The binder covers a stretch of β-strands on a minor capsid protein from Brevibacillus, together with the glycine-rich turn and the short helix and loop beside them. This surface mixes exposed hydrophobic side chains and accessible backbone with a few charged residues. The binder is a 116-residue nanobody, and both chains are numbered sequentially rather than by an antibody scheme. All structures and binding outcomes described here are computed; none has been measured.

Target sequence: MNFKDYVAQDTRLVFFNPDEFGEIHHVGGRDICIVIDHEELTRRKANTTNPDDGIHDAEILFYAKREDFAGRPAIDGFLTMDGKQYRVTSVQEDAFSYTIALAATRS

Starting nanobody sequence: EVQLVESGGGQVETGGSLRLSCQASGSTSSIDEMAWFRQRPGKEREFVATISVKRDKTTYGSSVKGRFTISRDNAKSTVYLQMNSLKPEDTAVYYCYANVGFVASWGQGTQVTVSS

Predicted structure:
């Protein structure tokens, strides 16, 4: 069962439950429950035709509750996740969640 | 709303040290994370160091690890960057960054120049 199935039925409390699909991560200085979706990232990479679409370089794609955010994360903004720095390359939102893609920063 | 002011930049010889400061003002109790970034001439802005406020957990860019130390004054909304063993490659504008609920605030930057 993937994230899209749960969001469509307003079952986000189950999806973002650490005992079900979600995991607590230290993101942007906060401990929040997110869902990392490697399969969806792989699928999007296979379907992209634009190297600048924010998916081409992405290393992580994750879902997070909008309520954990004070505002929409900026494209090309920076985000620390679990002690590693990333650049935000894609943000999608619906009524209850964000879908965020992250690329590694060049070091 | 958070405002950031950097200080402590300047010119220094290779092998020298500098300490940068960043003073936050405004809604500083809401800050989740503070960091330093830099922009070298002709390069994109790059990560230097970050500190999460609640956990005091630090992370460093690979090019500065072991030479730079980020720290925070517990009684103040101030973050520091101690830069040791400076190299010409460290010449850049250094920017302070604060994250409040995933909304970024940036300082104006302070110039650091490392001479041969």

In the starting design, CDR1 and CDR2 meet the target's H26 to D31 segment, T80 and G83. CDR3 reaches the region around the target's F69, A70 and L79, while framework aromatics lie against its F78 and Q85. Each variant is built on the best design so far and compared with it.

## Variant 1: tyrosine in CDR2

S52Y gives a predicted loss. The binder's serine hydrogen-bonds to the target's H26, whereas tyrosine rests against H26 and T80 without that bond. The binder's E33 also loses touch with the target's G28, suggesting that the ring is awkward to accommodate.

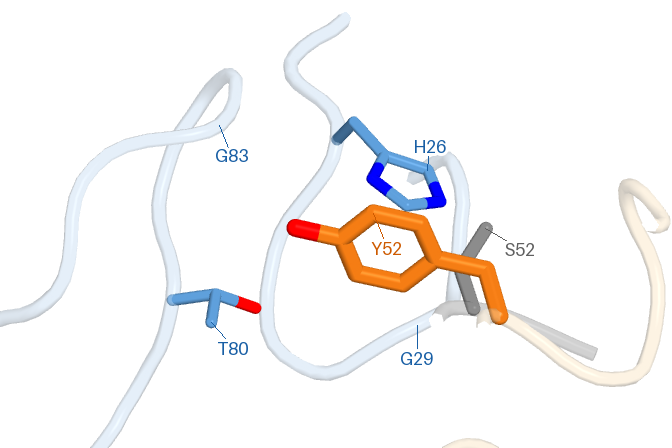
S52Y near the target's H26, G29, T80 and G83, with the old side chain in gray, the new one in orange and target residues in blue. Only one of the repeated predictions is pictured each time, with dashes for its possible hydrogen bonds; the discussion ignores those that don't recur across predictions.

## Variant 2: arginine and proline

E33R/F102P scores far below the starting design, and the complex cannot be modelled reliably. The binder's E33 had hydrogen-bonded to the target's T80, and F102 had filled a largely hydrophobic site involving V27, I32, F69 and L79. Either the charge reversal or the loss of the ring could be responsible.

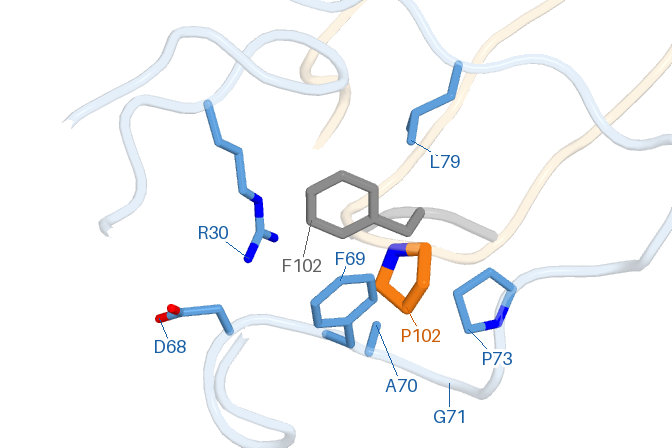
F102P, overlaid on the earlier design's pose, near the target's D68, F69, A70 and L79.

## Variant 3: a CDR2 pair

S52T/R55Y leaves predicted affinity about level and is not kept. Threonine exchanges the hydrogen bond to the target's H26 for contact with G29. Y55 still lies against H26 and hydrogen-bonds to D31, while the binder's K54 takes over the salt bridge to D31, which may compensate.

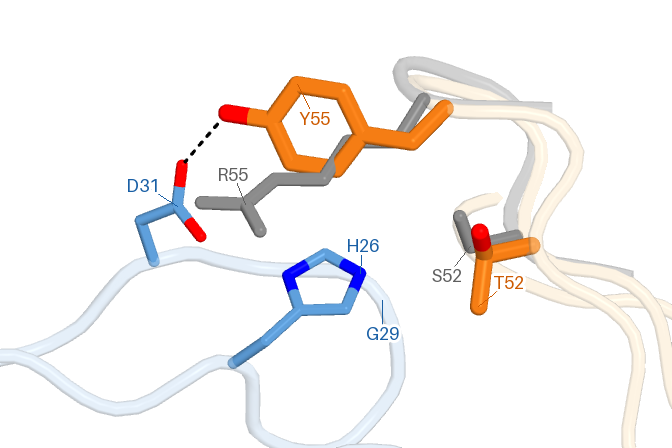
S52T/R55Y beside the target's H26, G29 and D31.

## Variant 4: proline in CDR3

With G101P, predicted affinity decreases, and the binder's placement becomes uncertain. The glycine makes a backbone hydrogen bond with the target's A70. Proline has no amide hydrogen and restricts the chain, so it probably disturbs that pairing.

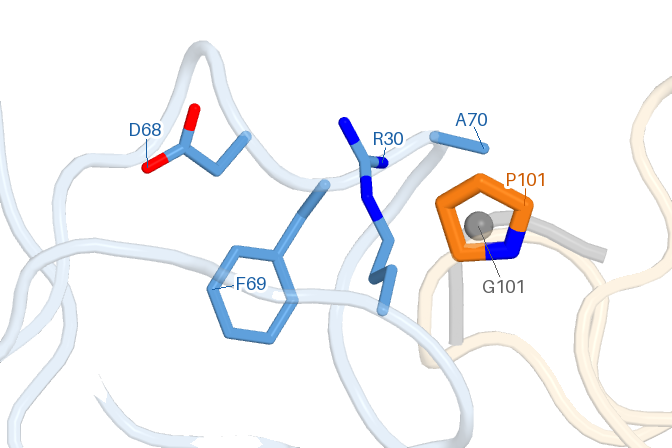
G101P near the target's R30, D68, F69 and A70.

## Variant 5: branched side chains in CDR3

Y97I/F102V brings a large predicted loss, with no dependable model of the complex. Isoleucine cannot reproduce the hydrogen bond from Y97 to the backbone of the target's F78, and valine has much less reach than phenylalanine toward V27, I32 and F69. The two effects cannot be separated.

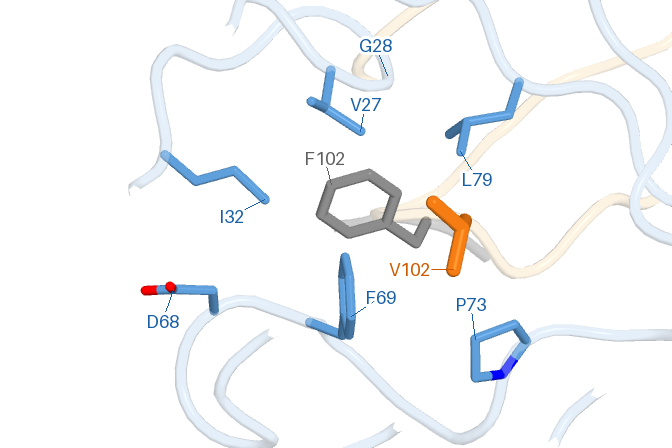
F102V amid the target's V27, I32, F69 and L79.

## Variant 6: isoleucine at 101

G101I is a poorer predicted binder than the starting design. Isoleucine touches the target's R30, F69 and A70, but the backbone bond to A70 disappears, as does contact between the binder's V103 and the target's G71. A β-branched side chain may hold the loop out of register.

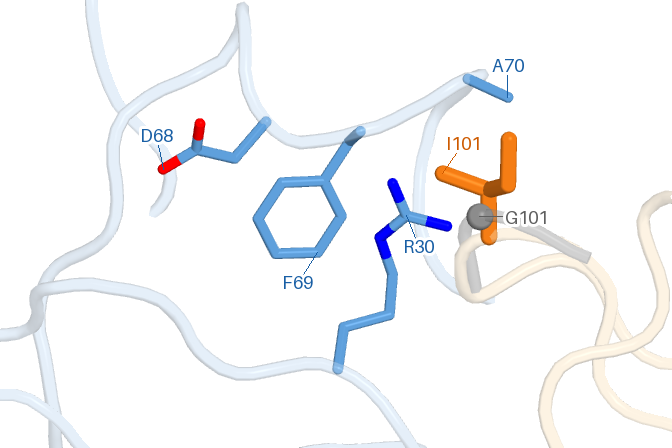
G101I beside the target's R30, F69 and A70.

## Variant 7: aspartate at 52

S52D yields a predicted gain and becomes the best design so far. Aspartate keeps the hydrogen bond to the target's H26 and adds close contact with it; a carboxylate is a natural partner for histidine. The binder's E46 and F47 now engage the target's R106, and Y97 settles against F78, although F102 slips away from G28 and D68. The gain may therefore reflect a wider adjustment of the interface.

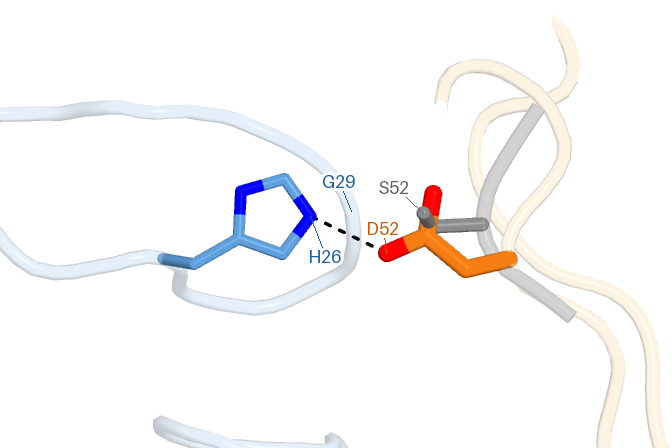
S52D next to the target's H26 and G29.

## Variant 8: tyrosine at 99

N99Y sharply decreases predicted affinity relative to the S52D design. The asparagine's hydrogen bond to the backbone of the target's G28 gives way to ring contacts with G28 and L79. The binder's F102 regains G28 and D68, but its framework loses R106. The ring may be too bulky here, shifting the nanobody as a whole.

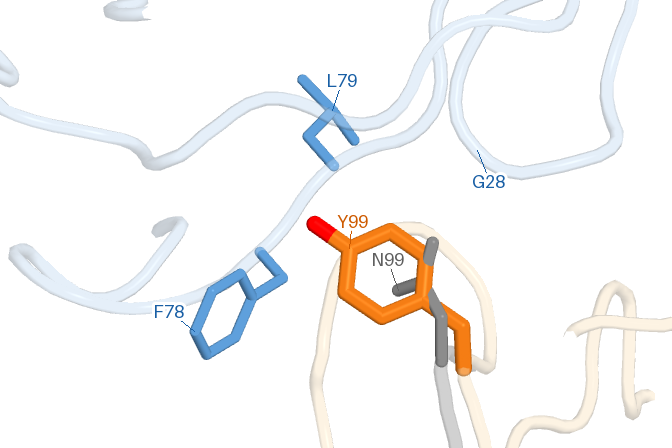
N99Y near the target's G28, F78 and L79.

## Variant 9: asparagine in CDR1

S30N makes no appreciable difference to predicted affinity and is set aside. Serine and asparagine alike only graze the target's R30, as expected of a position on the rim of the interface.

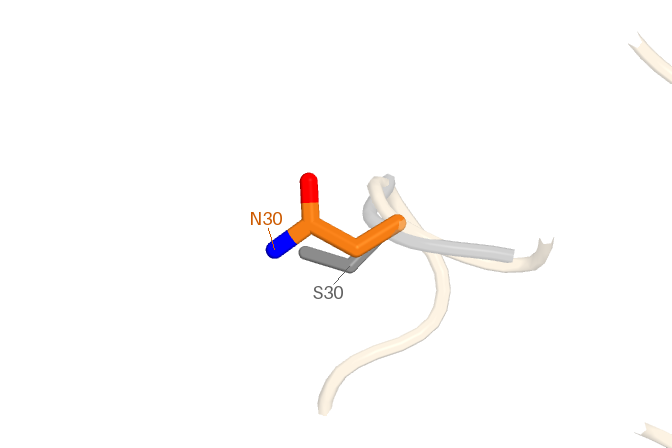
S30N, with no target residue close enough to be drawn.

## Variant 10: rings at 33 and 50

E33Y/T50H is a much poorer predicted binder, and its docking is unresolved. The binder's E33 had hydrogen-bonded to the target's T80, while T50 only brushed T80 and Q85. Two rings may crowd this strand, or the lost glutamate may matter more.

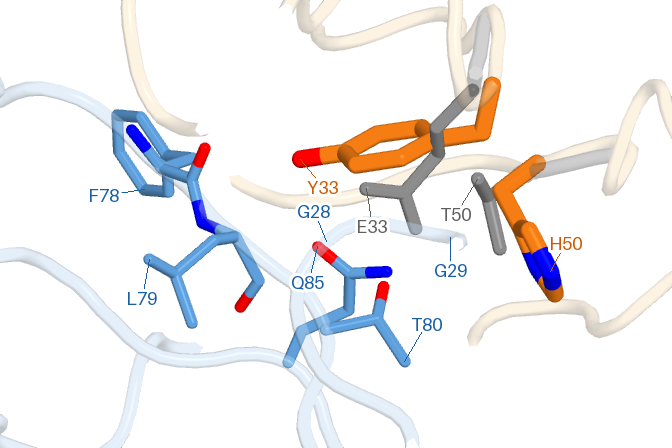
E33Y/T50H, superimposed on the earlier design's pose, near the target's F78, T80 and Q85.

## Variant 11: arginine and glycine in CDR3

G101R/A104G scores above the S52D design and replaces it as the best design so far. Like isoleucine, arginine touches the target's R30, F69 and A70, but it preserves the backbone bond to A70 and adds a hydrogen bond to the backbone of E67. These plausibly outweigh the nearby positive charge of R30.

The binder's N99 switches its hydrogen bond from the target's G28 to the backbone of F78, and F102 picks up G28 and R30. Position 104 has no persistent target contact before or after, but glycine could help the loop adjust, so the credit remains shared.

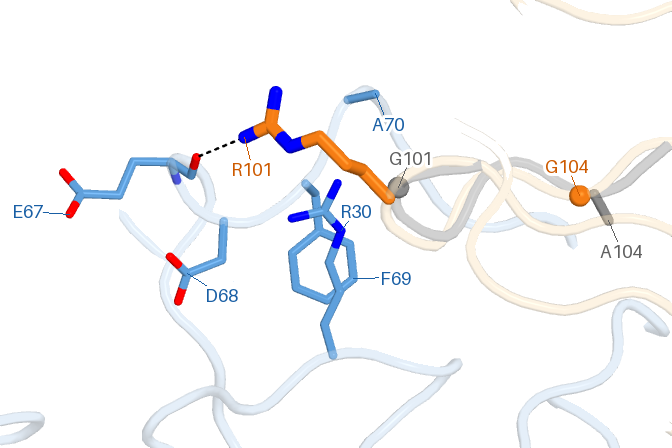
G101R/A104G with the target's R30, E67, F69 and A70.

## Variant 12: leucine at 102

F102L scores on a par with the best design so far and is not adopted. Leucine retains the target's V27, I32, D68 and F69 while giving up G28 and R30, and the binder's E44 loses the target's R106. A sizeable hydrophobic side chain apparently suffices, even without a ring.

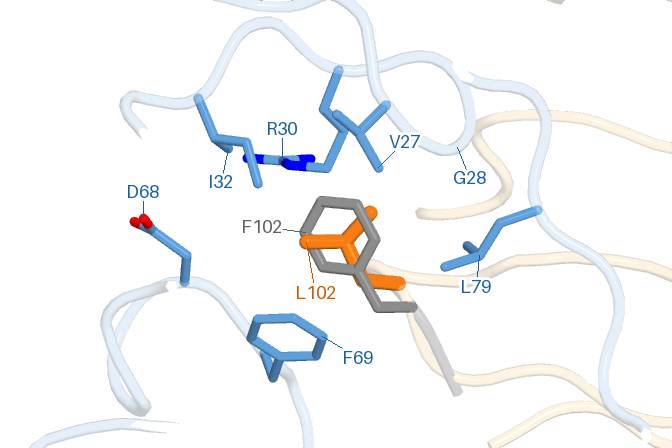
F102L among the target's V27, I32, D68 and F69.

## Variant 13: lysine at 55

For R55K, predicted affinity is essentially unchanged, so arginine stays. Lysine still touches the target's H26 but makes neither arginine's hydrogen bond to it nor the salt bridge to D31. Those polar interactions seem to contribute little.

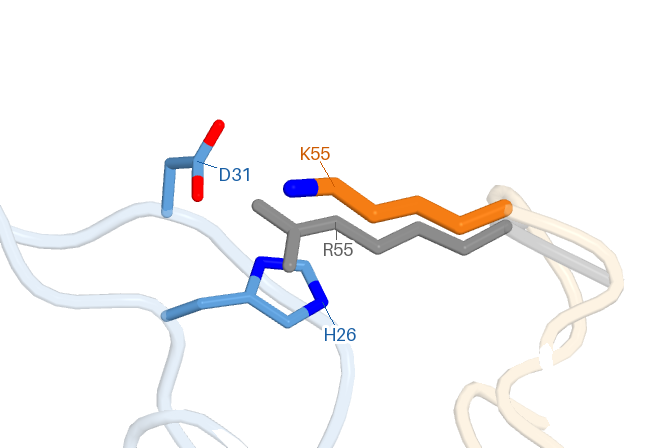
R55K beside the target's H26 and D31.

## Variant 14: threonine at 55

R55T produces neither a predicted gain nor a loss and is not carried forward. The short threonine gives up arginine's contacts with the target's H26 and D31 and forms no lasting ones of its own. A conspicuous salt bridge can thus be dispensable in the model, perhaps because water competes for it.

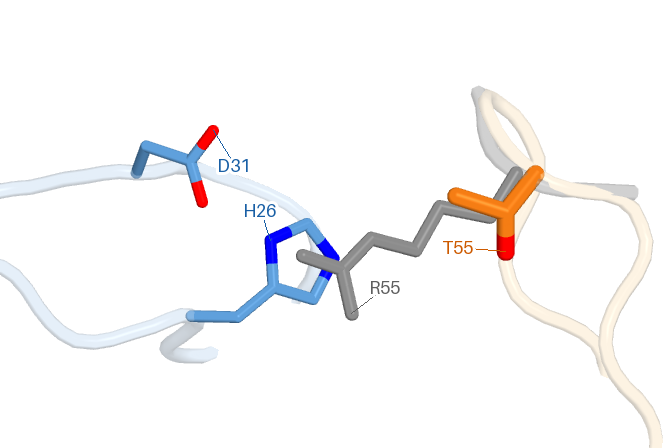
R55T near the target's H26 and D31.

## Variant 15: isoleucine at 99

N99I is a comparable predicted binder, and asparagine is retained. Isoleucine trades the hydrogen bond to the backbone of the target's F78 for contact with G28 and L79. The binder's E33 and R101 gain hydrogen bonds to the target's backbone at G29 and D68, respectively, while E44 loses R106 and F102 loses G28. These changes appear to balance.

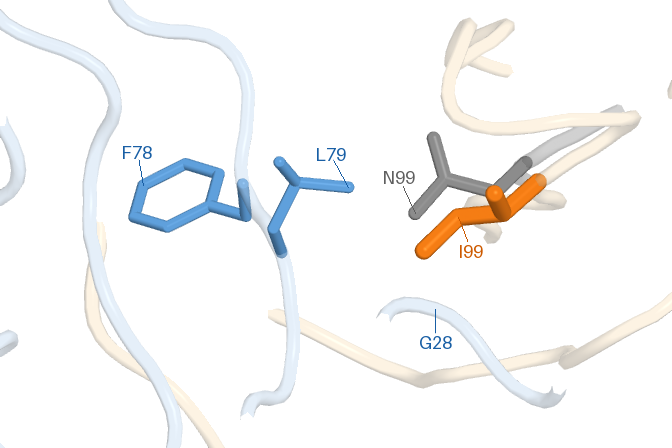
N99I near the target's G28, F78 and L79.

## Variant 16: glutamine and glutamate in CDR2

T50Q/R55E holds predicted affinity about steady and is not kept. Position 50 exchanges contact with the target's Q85 for contact with F78 and a hydrogen bond to T80. E55 remains against H26 but puts a negative charge near D31. Either both replacements are tolerated, or glutamine offsets the repulsion.

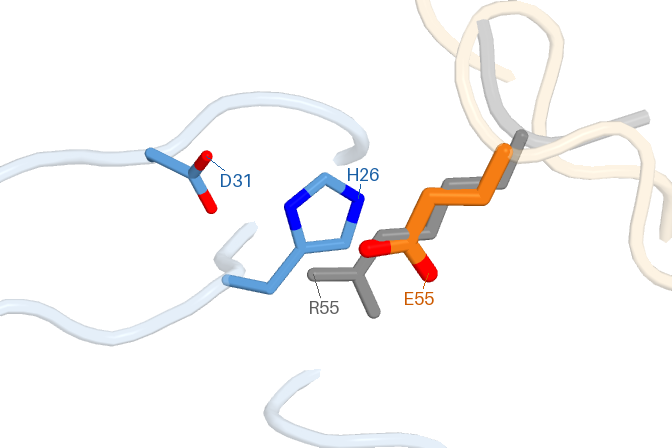
R55E alongside the target's H26 and D31.

## Variant 17: leucines at 52 and 99

With D52L/N99L, predicted affinity increases, making this the best design so far. L52 gives up the hydrogen bond to the target's H26 and leans on T80. L99 trades the bond to the backbone of F78 for contact with G28 and L79, and the binder's E33 moves from G28 to F78.

Both leucines probably bury nonpolar surface without the bulk of tyrosine. Neither is tested alone, however, and isoleucine at 99 reaches the same target residues with no predicted gain, so those contacts are not a full explanation.

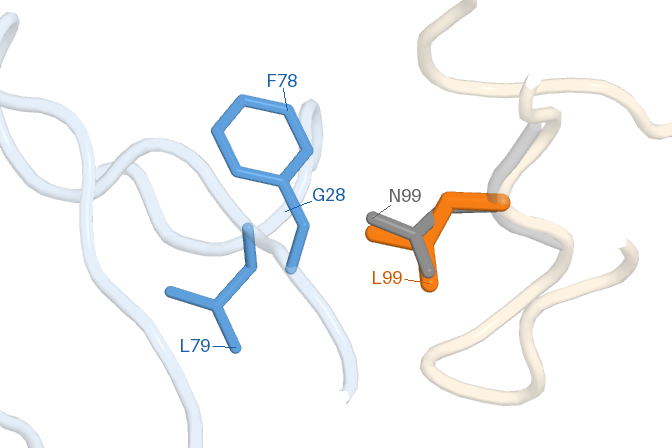
N99L against the target's G28, F78 and L79.

## Variant 18: replacements at 32 and 97

D32Q/Y97L causes a large predicted loss and leaves the binding geometry in doubt. Neutral glutamine cannot keep the salt bridge from the binder's D32 to the target's R30. Leucine lacks both the ring that Y97 sets against the target's F78 and the hydroxyl that bonds to its backbone. Either loss could dominate.

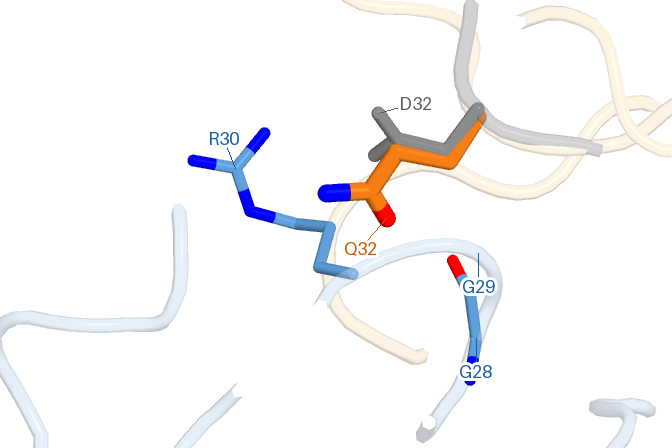
D32Q, placed on the earlier design's pose, near the target's G28, G29 and R30.

## The final design and the target's preferences

The best design overall is variant 17, which differs from the start by S52L/N99L/G101R/A104G. It is a far better predicted binder than the starting nanobody, and its interface is modelled with confidence.

Final nanobody sequence: EVQLVESGGGQVETGGSLRLSCQASGSTSSIDEMAWFRQRPGKEREFVATILVKRDKTTYGSSVKGRFTISRDNAKSTVYLQMNSLKPEDTAVYYCYALVRFVGSWGQGTQVTVSS

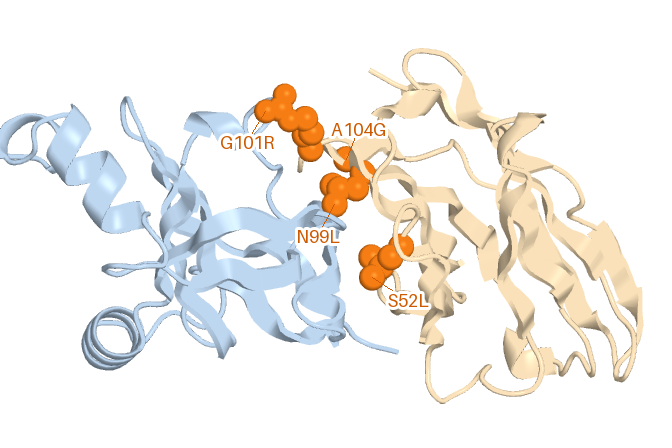
The whole final complex, with the target in pale blue, the binder in pale orange and side chains that differ from the start as orange spheres.

The predictions favor a binder that covers the target's hydrophobic surface while pairing with its exposed backbone. The binder's F37, F47 and Y97 gather around the target's F78, and E44, E46 and F47 extend the interface to R106. Binder position 102 suits phenylalanine or leucine against the target's V27, I32 and F69. At 101, the favored choice is arginine, accompanied by G104, which keeps the backbone bond to the target's A70 and reaches E67. Leucines at 52 and 99 are favored together, against the target's T80 and L79, and aspartate at 52 offers a polar alternative facing H26. Binder positions 30 and 55 are permissive.

The predictions argue against tyrosine at 52 or 99 and against proline or isoleucine at 101. They also favor keeping the binder's D32 for the target's R30, E33 for T80 and Y97 for F78, and avoiding proline or valine at 102 and histidine at 50. This last advice is less certain, since each of these changes is tested only as part of a pair.